# Reading a minibinder interface on a SWIM zinc finger protein

The surface this binder covers is an exposed β-strand edge and the helices beside it, on a SWIM zinc finger family protein from Streptosporangiales. The 71-residue minibinder pairs its first strand with that edge and lays a helix alongside. All structures here are computed, and every verdict on binding comes from a calculated assessment of the interface, not a measurement.

Target: MPDITGAVAAKRSKAARYASEQDRFRLHSIRATMQSEHDERHIGFEDGSWSCTCTFFADHKTCSHVMALALILKEQAGLQLRDELE

Starting binder: SPIIDIELNFSIIIDDESDAADIALEYVRRLLAGPGVIIISVDVLDIRFRTDDDGRKIADVTVRALIILNN

Backbone model:
């Protein structure tokens, strides 16, 4: 019986439509935990600024942990943000 | 490949409170989707509803995502 499948598909289509309307969303903060070779790192994004608990970030205001997470986010958010930043 | 545990806090302008969780999950799935990213799970931890100054209905959502980078 396809009726249940059709209702699930309709519900997913509604969520997908809303998720594509970027004006509806405001990202406030991200907090991430990554394991490195010897340590656990805590990465943050808040008020447009990155942070990380590692000493390399303290010295250079970037690190491999922040770069990895920013790359993931920029592939989706960067398509949105690149249009605004140019 | 390391497991990355991510907590996201965001707001959504919604029409119906019953839709908020599905919209939030789809938003996070799209935000994290990309080459070399495996999404293990995405879970809504909290949703709180309010009305903004313009009378719009807002959902404040916390989502937890577990992902792996597949190199």
């Amino acid at each position: 019986m396809p009726d249940i499948t059709g209702a699930v598909a309709a519900k997913r289509s509604k969520a997908a439509r809303y998720a594509s309307e970027q004006d509806r969303f405001r990202l406030h903060s991200i907090r991430a935990t990554m394991q490195s070779e010897h340590d656990e790192r805590h990465i943050g994004f808040e008020d447009g600024s990155w942070s990380c608990t590692c000493t390399f970030f303290a010295d250079h205001k970037t690190c491999s942990h922040v770069m990895a997470l920013a790359l993931i986010l920029k592939e989706q958010a960067g398509l949105q943000l690149r249009d605004e930043l140019e | 490949s390391p497991i990355i545990d991510i907590e996201l806090n965001f707001s959504i302008i919604i029409d119906d409170e019953s839709d908020a969780a599905d919209i939030a999950l789809e938003y996070v799935r799209r935000l994290l989707a990309g080459p070399g990213v495996i999404i293990i799970s995405v879970d809504v931890l909290d949703i709180r509803f309010r009305t903004d100054d313009d009378g719009r209905k807002i959902a404040d959502v916390t989502v937890r995502a577990l992902i792996i980078l597949n190199n």

Target residues are always marked "target"; the rest belong to the binder. Each mutant is made from, and compared with, the current lead, initially the starting design.

## The helix and the strand edge

I23 rests against target A15, Y18 and F25, while R30 touches target A16 and A19 and hydrogen-bonds to the former's backbone. What do I23→W and R30→M do?

Prediction: binding is about the same. W23 trades target F25 for R24, and M30 keeps only target A19, so the arginine's hydrogen bond seems dispensable.

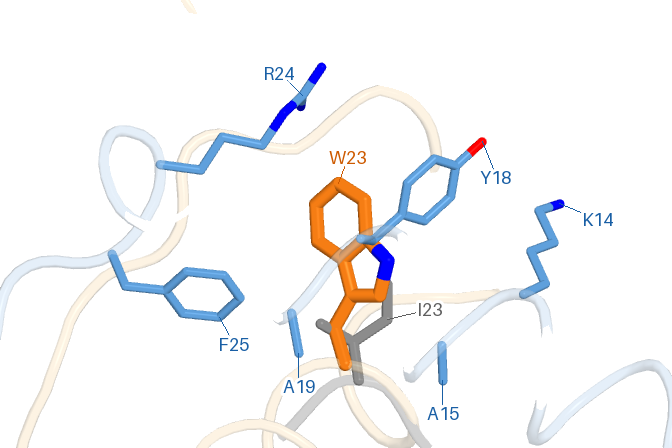
I23→W near target A15, Y18 and F25, with the old side chain gray, the new one orange and target residues blue. Each close-up shows one of several predicted models, with close polar atoms joined by dashes; the text counts only contacts that most of the models share.

L31 contacts target L73 and A77, A33's backbone bonds to target Q76, I14 grazes target R24, and I67 has no lasting contact. How do I14→Y, L31→M, A33→R and I67→H fare?

Prediction: the mutant scores level with the current lead. M31 still reaches target L73 and R33 retains the backbone bond, which may explain why.

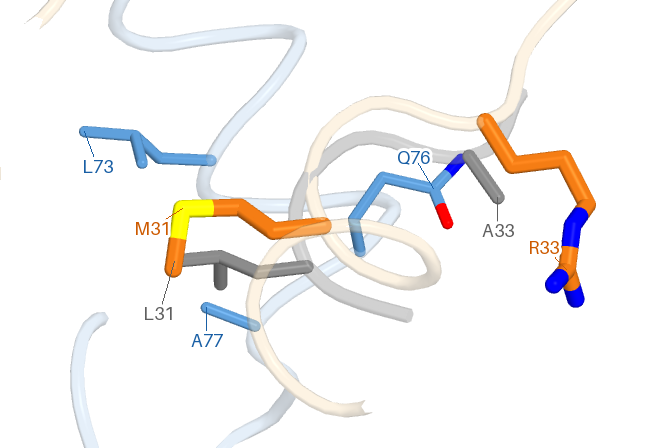
L31→M and A33→R beside target L73, Q76 and A77.

P2 brushes target Q35, and V37 sits against target I72. What follows from P2→E and V37→D?

Prediction: the effect is neutral. E2 meets target M34 and I3 gains a backbone bond to target Q35, perhaps offsetting D37's retreat from target I72.

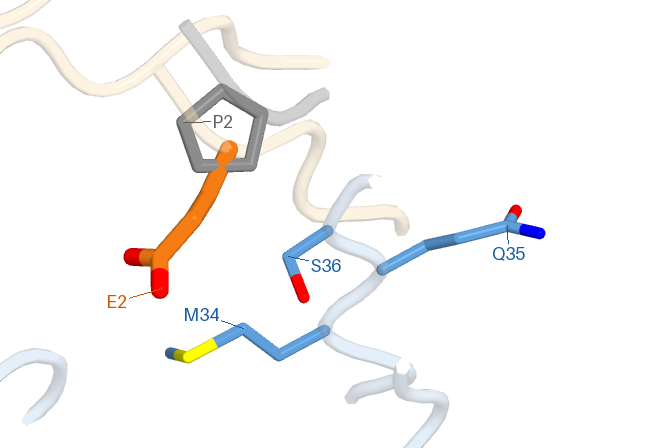
P2→E near target M34 and Q35.

I4 touches target M34, F10 touches target L27, and I14 skims target R24. S11 pairs its backbone with target R26 and hydrogen-bonds to target H28. What about I4→G, F10→L, S11→P and I14→V?

Prediction: binding is far weaker, and no reliable bound structure emerges. Proline lacks the amide hydrogen needed for strand pairing, and glycine removes packing and loosens a strand. Both are plausible culprits, though neither is tested alone.

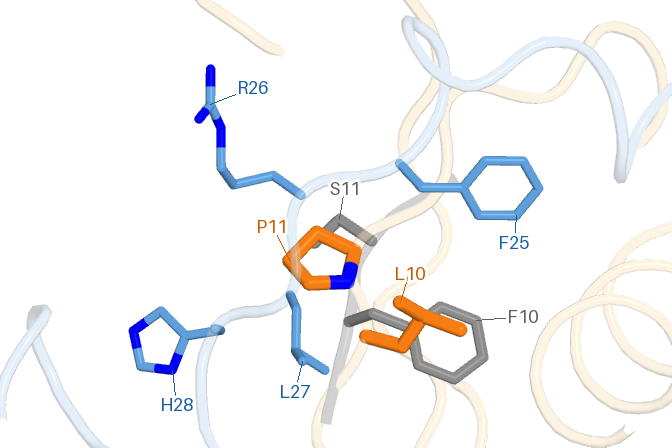
S11→P and F10→L opposite target R26, L27 and H28.

With S11 facing target R26 and H28, and R30 over target A16 and A19, how do S11→R and R30→Y compare?

Prediction: they are neither favored nor disfavored. R11 preserves the pairing and bonds to the backbone of target R24, despite the like charge of target R26. Y30 turns to target Q76. Position 11 apparently accepts a long side chain when its backbone can still pair.

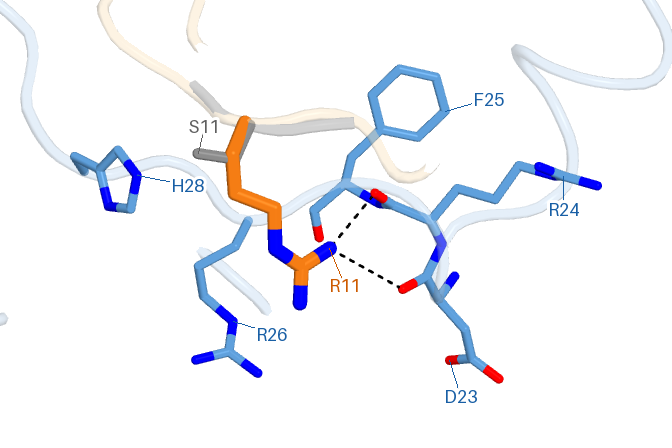
S11→R near target R24, R26 and H28.

D15 packs against and hydrogen-bonds to target Y18, and forms a salt bridge with target R24; P35 has no regular partner. What is the effect of D15→T and P35→K?

Prediction: there is little change. T15 keeps only the hydrogen bond and K35 finds no partner, suggesting the salt bridge is not essential.

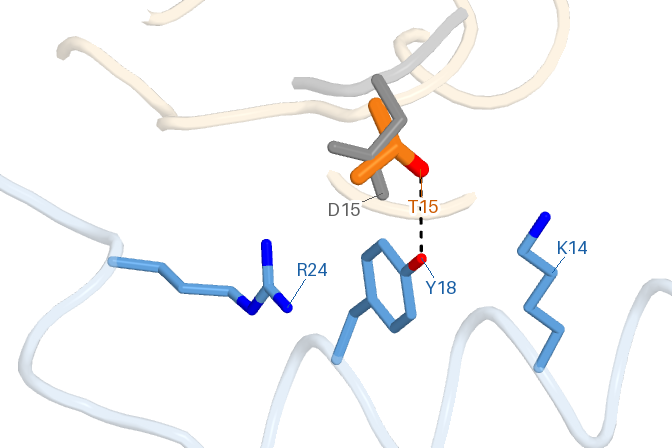
D15→T beside target Y18 and R24.

## The strand and helix around target F25 and L27

F10 lies on target L27, while L32 only grazes target I72 and L73. Where do F10→L and L32→I leave the design?

Prediction: it scores about the same. L10 still covers target L27, now joined by L8, and I3 pairs with target Q35. Leucine seems adequate here, making it an unlikely cause of the earlier collapse.

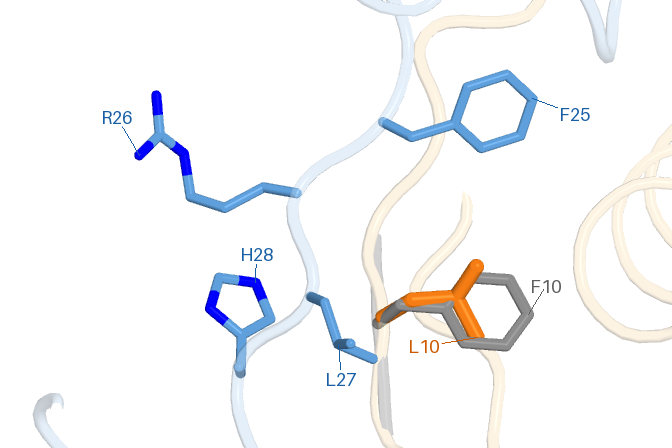
F10→L next to target F25 and L27.

I3 lightly touches target T33, M34 and Q35, and Y27 leans on target F25. What happens with I3→R and Y27→W?

Prediction: binding is stronger, and this mutant becomes the current lead. R3 pairs its backbone with target Q35, and W27 stays on target F25. That backbone bond has already appeared without a gain, so the larger ring may be contributing, but the substitutions are not separated.

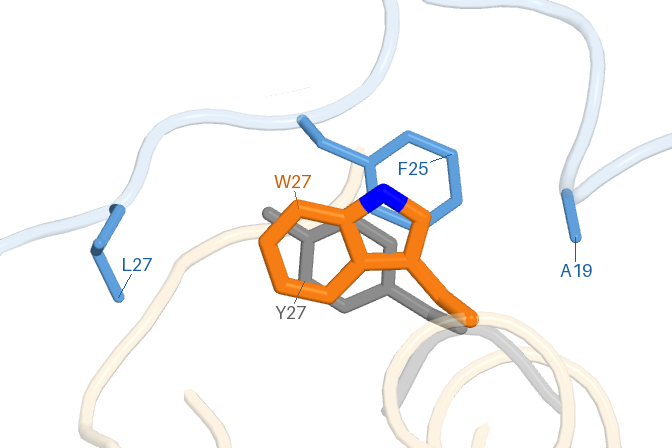
Y27→W near target A19, F25 and L27.

E26 touches target A15 and A19, and L31 now contacts target L73, Q76 and L79. How are E26→L and L31→V judged?

Prediction: the effect is negligible. L26 covers target A15 and A16, while the shorter V31 hardly reaches the target. D15 switches its salt bridge from target R24 to K14. Gains and losses may cancel.

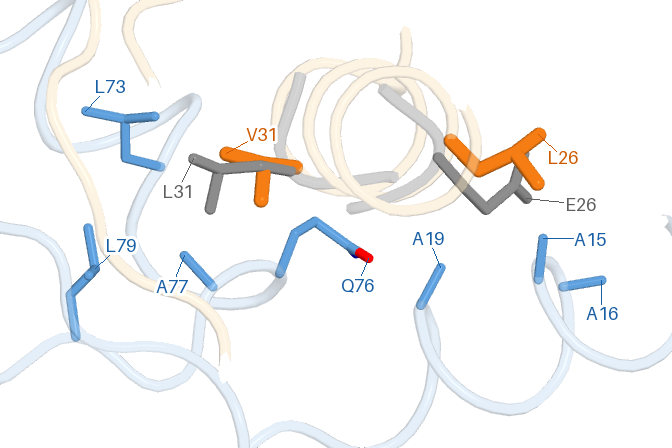
L31→V and E26→L near target A15, A16 and L73.

L8 touches target L27 and I30, and D22 forms a salt bridge with target K11; E26 and L31 sit as just described for the current lead. What of L8→F, D22→N, E26→D and L31→M?

Prediction: binding is essentially unchanged. F8 spans target I30 and L73, and M31 meets target L73 and A77. N22 and D26 lose contact, so those acidic side chains' interactions look expendable or compensated.

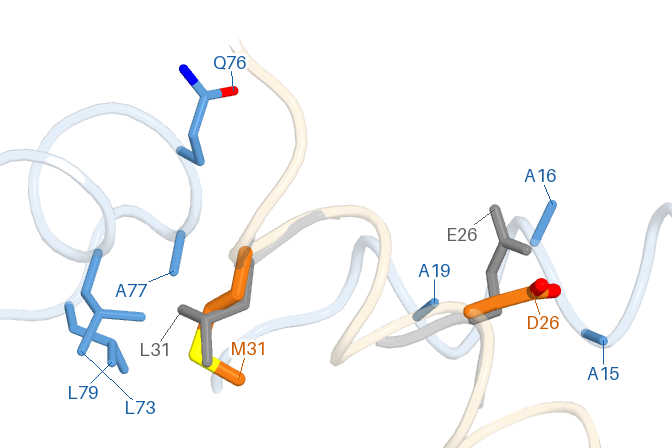
L31→M and E26→D near target A15, A19 and L73.

## The ends of the paired strand

R3 pairs with target Q35 and I13 with target R24. D15 engages target Y18 and R24, and I23 covers target A15, Y18 and F25. What comes of R3→F, I13→W, D15→Y and I23→M?

Prediction: the mutant scores below the current lead. F3 loses the pairing, M23 leaves target A15, and D19 loses its salt bridge to target K11. W13 keeps its contacts, while Y15 replaces a salt bridge with hydrogen bonds to target E21 and R24. The losses may add up, but no one substitution can be blamed.

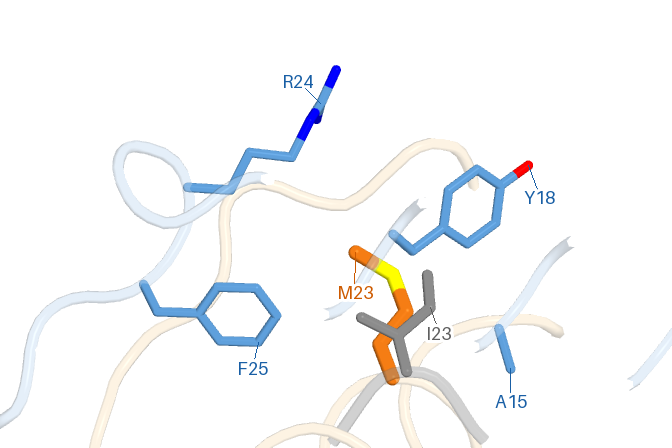
I23→M beside target A15, Y18 and F25.

P2 grazes target M34 and Q35, I4 contacts target M34 and L69, I13 pairs with target R24, and binder L69 touches target I72. How do P2→A, I4→F, I13→R and L69→D perform?

Prediction: the effect is positive, and all four substitutions enter the current lead. A2 meets target M34, and F4 extends across target M34, L69 and I72. R13 adds a salt bridge to target D23, despite lying near the positive target R24. D69 still touches target I72, as I67 now does. Fuller hydrophobic packing and the new charge pair are both plausible contributors.

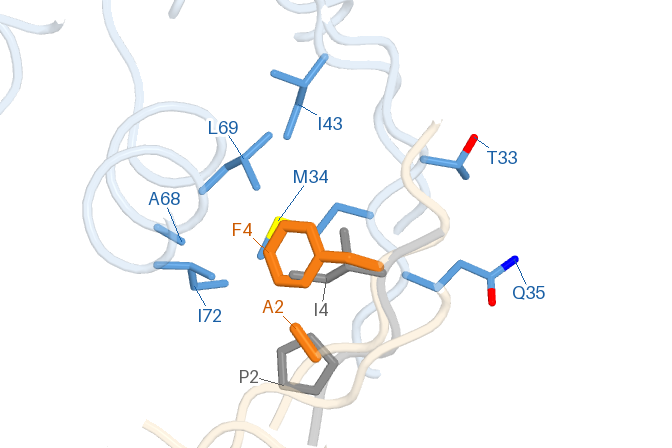
I4→F and P2→A near target M34, L69 and I72.

## The helix tip and the middle of the strand

E26 now touches target A19 and L31 target L73. The backbones of L31 and A33 bond to target K74, while D43 has no steady partner. What do E26→A, L31→M, A33→E and D43→N bring?

Prediction: binding stays comparable. A26 meets target A15 and M31 keeps target L73, but the bonds to target K74 vanish, as does packing by R30 and V37. New packing by I6 and L8 may compensate.

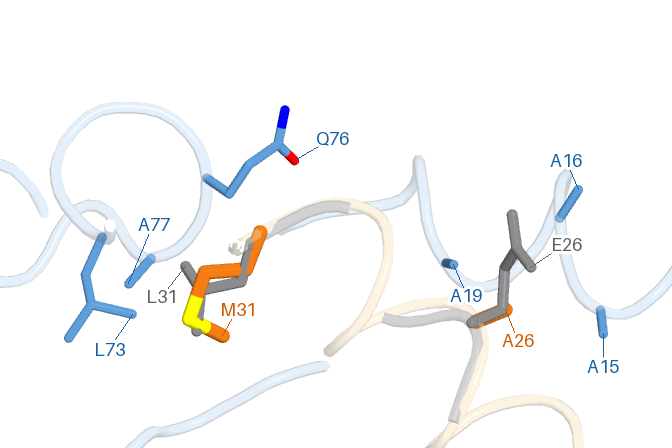
L31→M and E26→A near target A15, A19 and L73.

E7 holds target R31 through both backbone pairing and a salt bridge, and R30 lies over target A16 and A19. How does the calculation treat E7→Q and R30→Q?

Prediction: it shows no clear preference. Q7 keeps the pairing without the salt bridge, and Q30 merely skims the target. The backbone probably matters more than the charge at position 7.

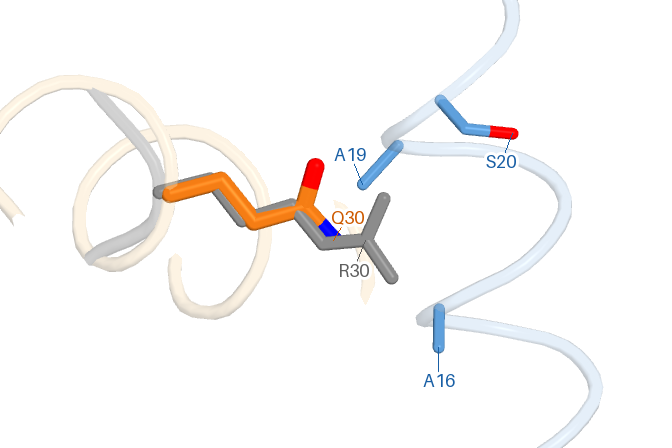
R30→Q beside target A16, A19 and S20.

R3 pairs with target Q35, L8 touches target I30, and A33 bonds to target K74. N9 pairs with target H28 and S29, adding a side-chain bond to the latter. What results from R3→E, L8→Y, N9→G and A33→M?

Prediction: this combination is disfavored. E3 and G9 still pair, and Y8 reaches target I30 and L73, but the side-chain bond to target S29 goes and M33 loses contact. S11, L31 and V37 also lose packing. Glycine may destabilize the strand, although the cause is not isolated.

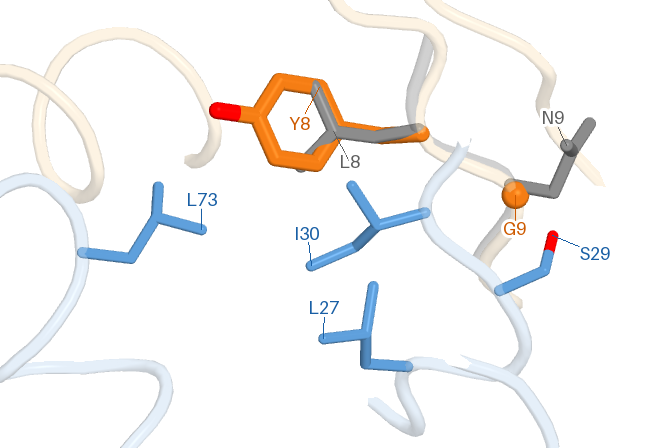
N9→G and L8→Y near target S29, I30 and L73.

R30 bonds to the backbone of target A16, whereas D52 has no persistent contact. What do R30→Q and D52→N change?

Prediction: the mutant scores on a par with the current lead. Q30 again makes only glancing contact, N52 makes none, and D22 gains a salt bridge to target K11. Position 30 again looks permissive.

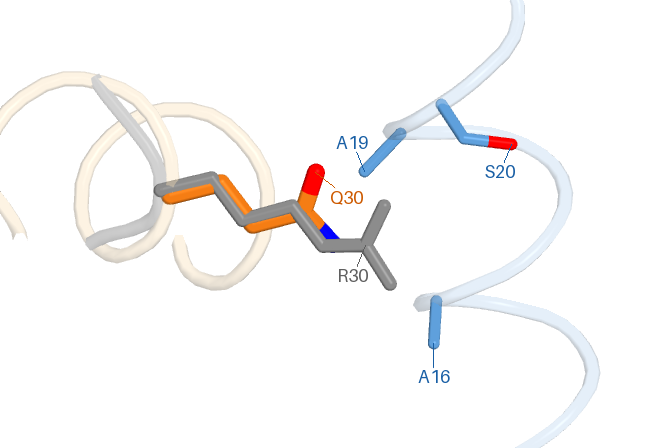
R30→Q near target A16, A19 and S20.

## What this target wants

The best design carries P2→A, I3→R, I4→F, I13→R, Y27→W and L69→D. Its modelled interface is confident, and its predicted binding is far stronger than the starting design's.

Final binder: SARFDIELNFSIRIDDESDAADIALEWVRRLLAGPGVIIISVDVLDIRFRTDDDGRKIADVTVRALIIDNN

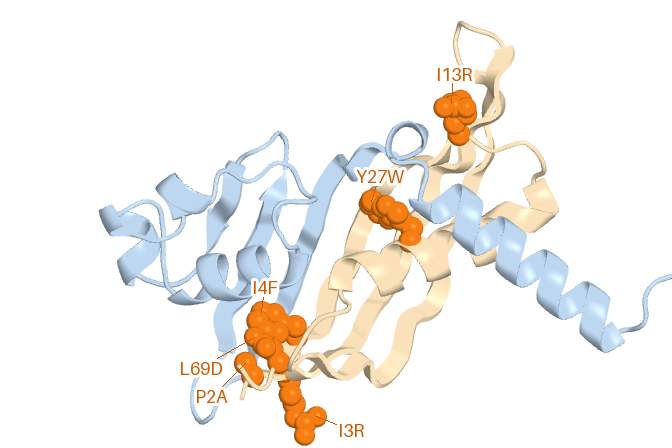
The final complex, with the target pale blue, the binder pale orange and substituted side chains as orange spheres.

The predictions favor an unbroken strand whose odd positions from 3 to 13 pair with the target's edge from Q35 to R24. Between them, hydrophobic side chains at 4, 6, 8, 10 and 12 cover target M34, A32, I30, L27 and F25, respectively. Binder I23 and W27 add nonpolar cover over target F25.

Large aromatics at 4 and 27 and arginines at 3 and 13 belong to the favored combinations, though none is tested alone. Positions 26, 30 and 31 accept varied side chains, and the salt bridges from 7 and 15 appear optional. Avoid proline or glycine within the paired strand: both mutants containing such substitutions have weaker predicted binding.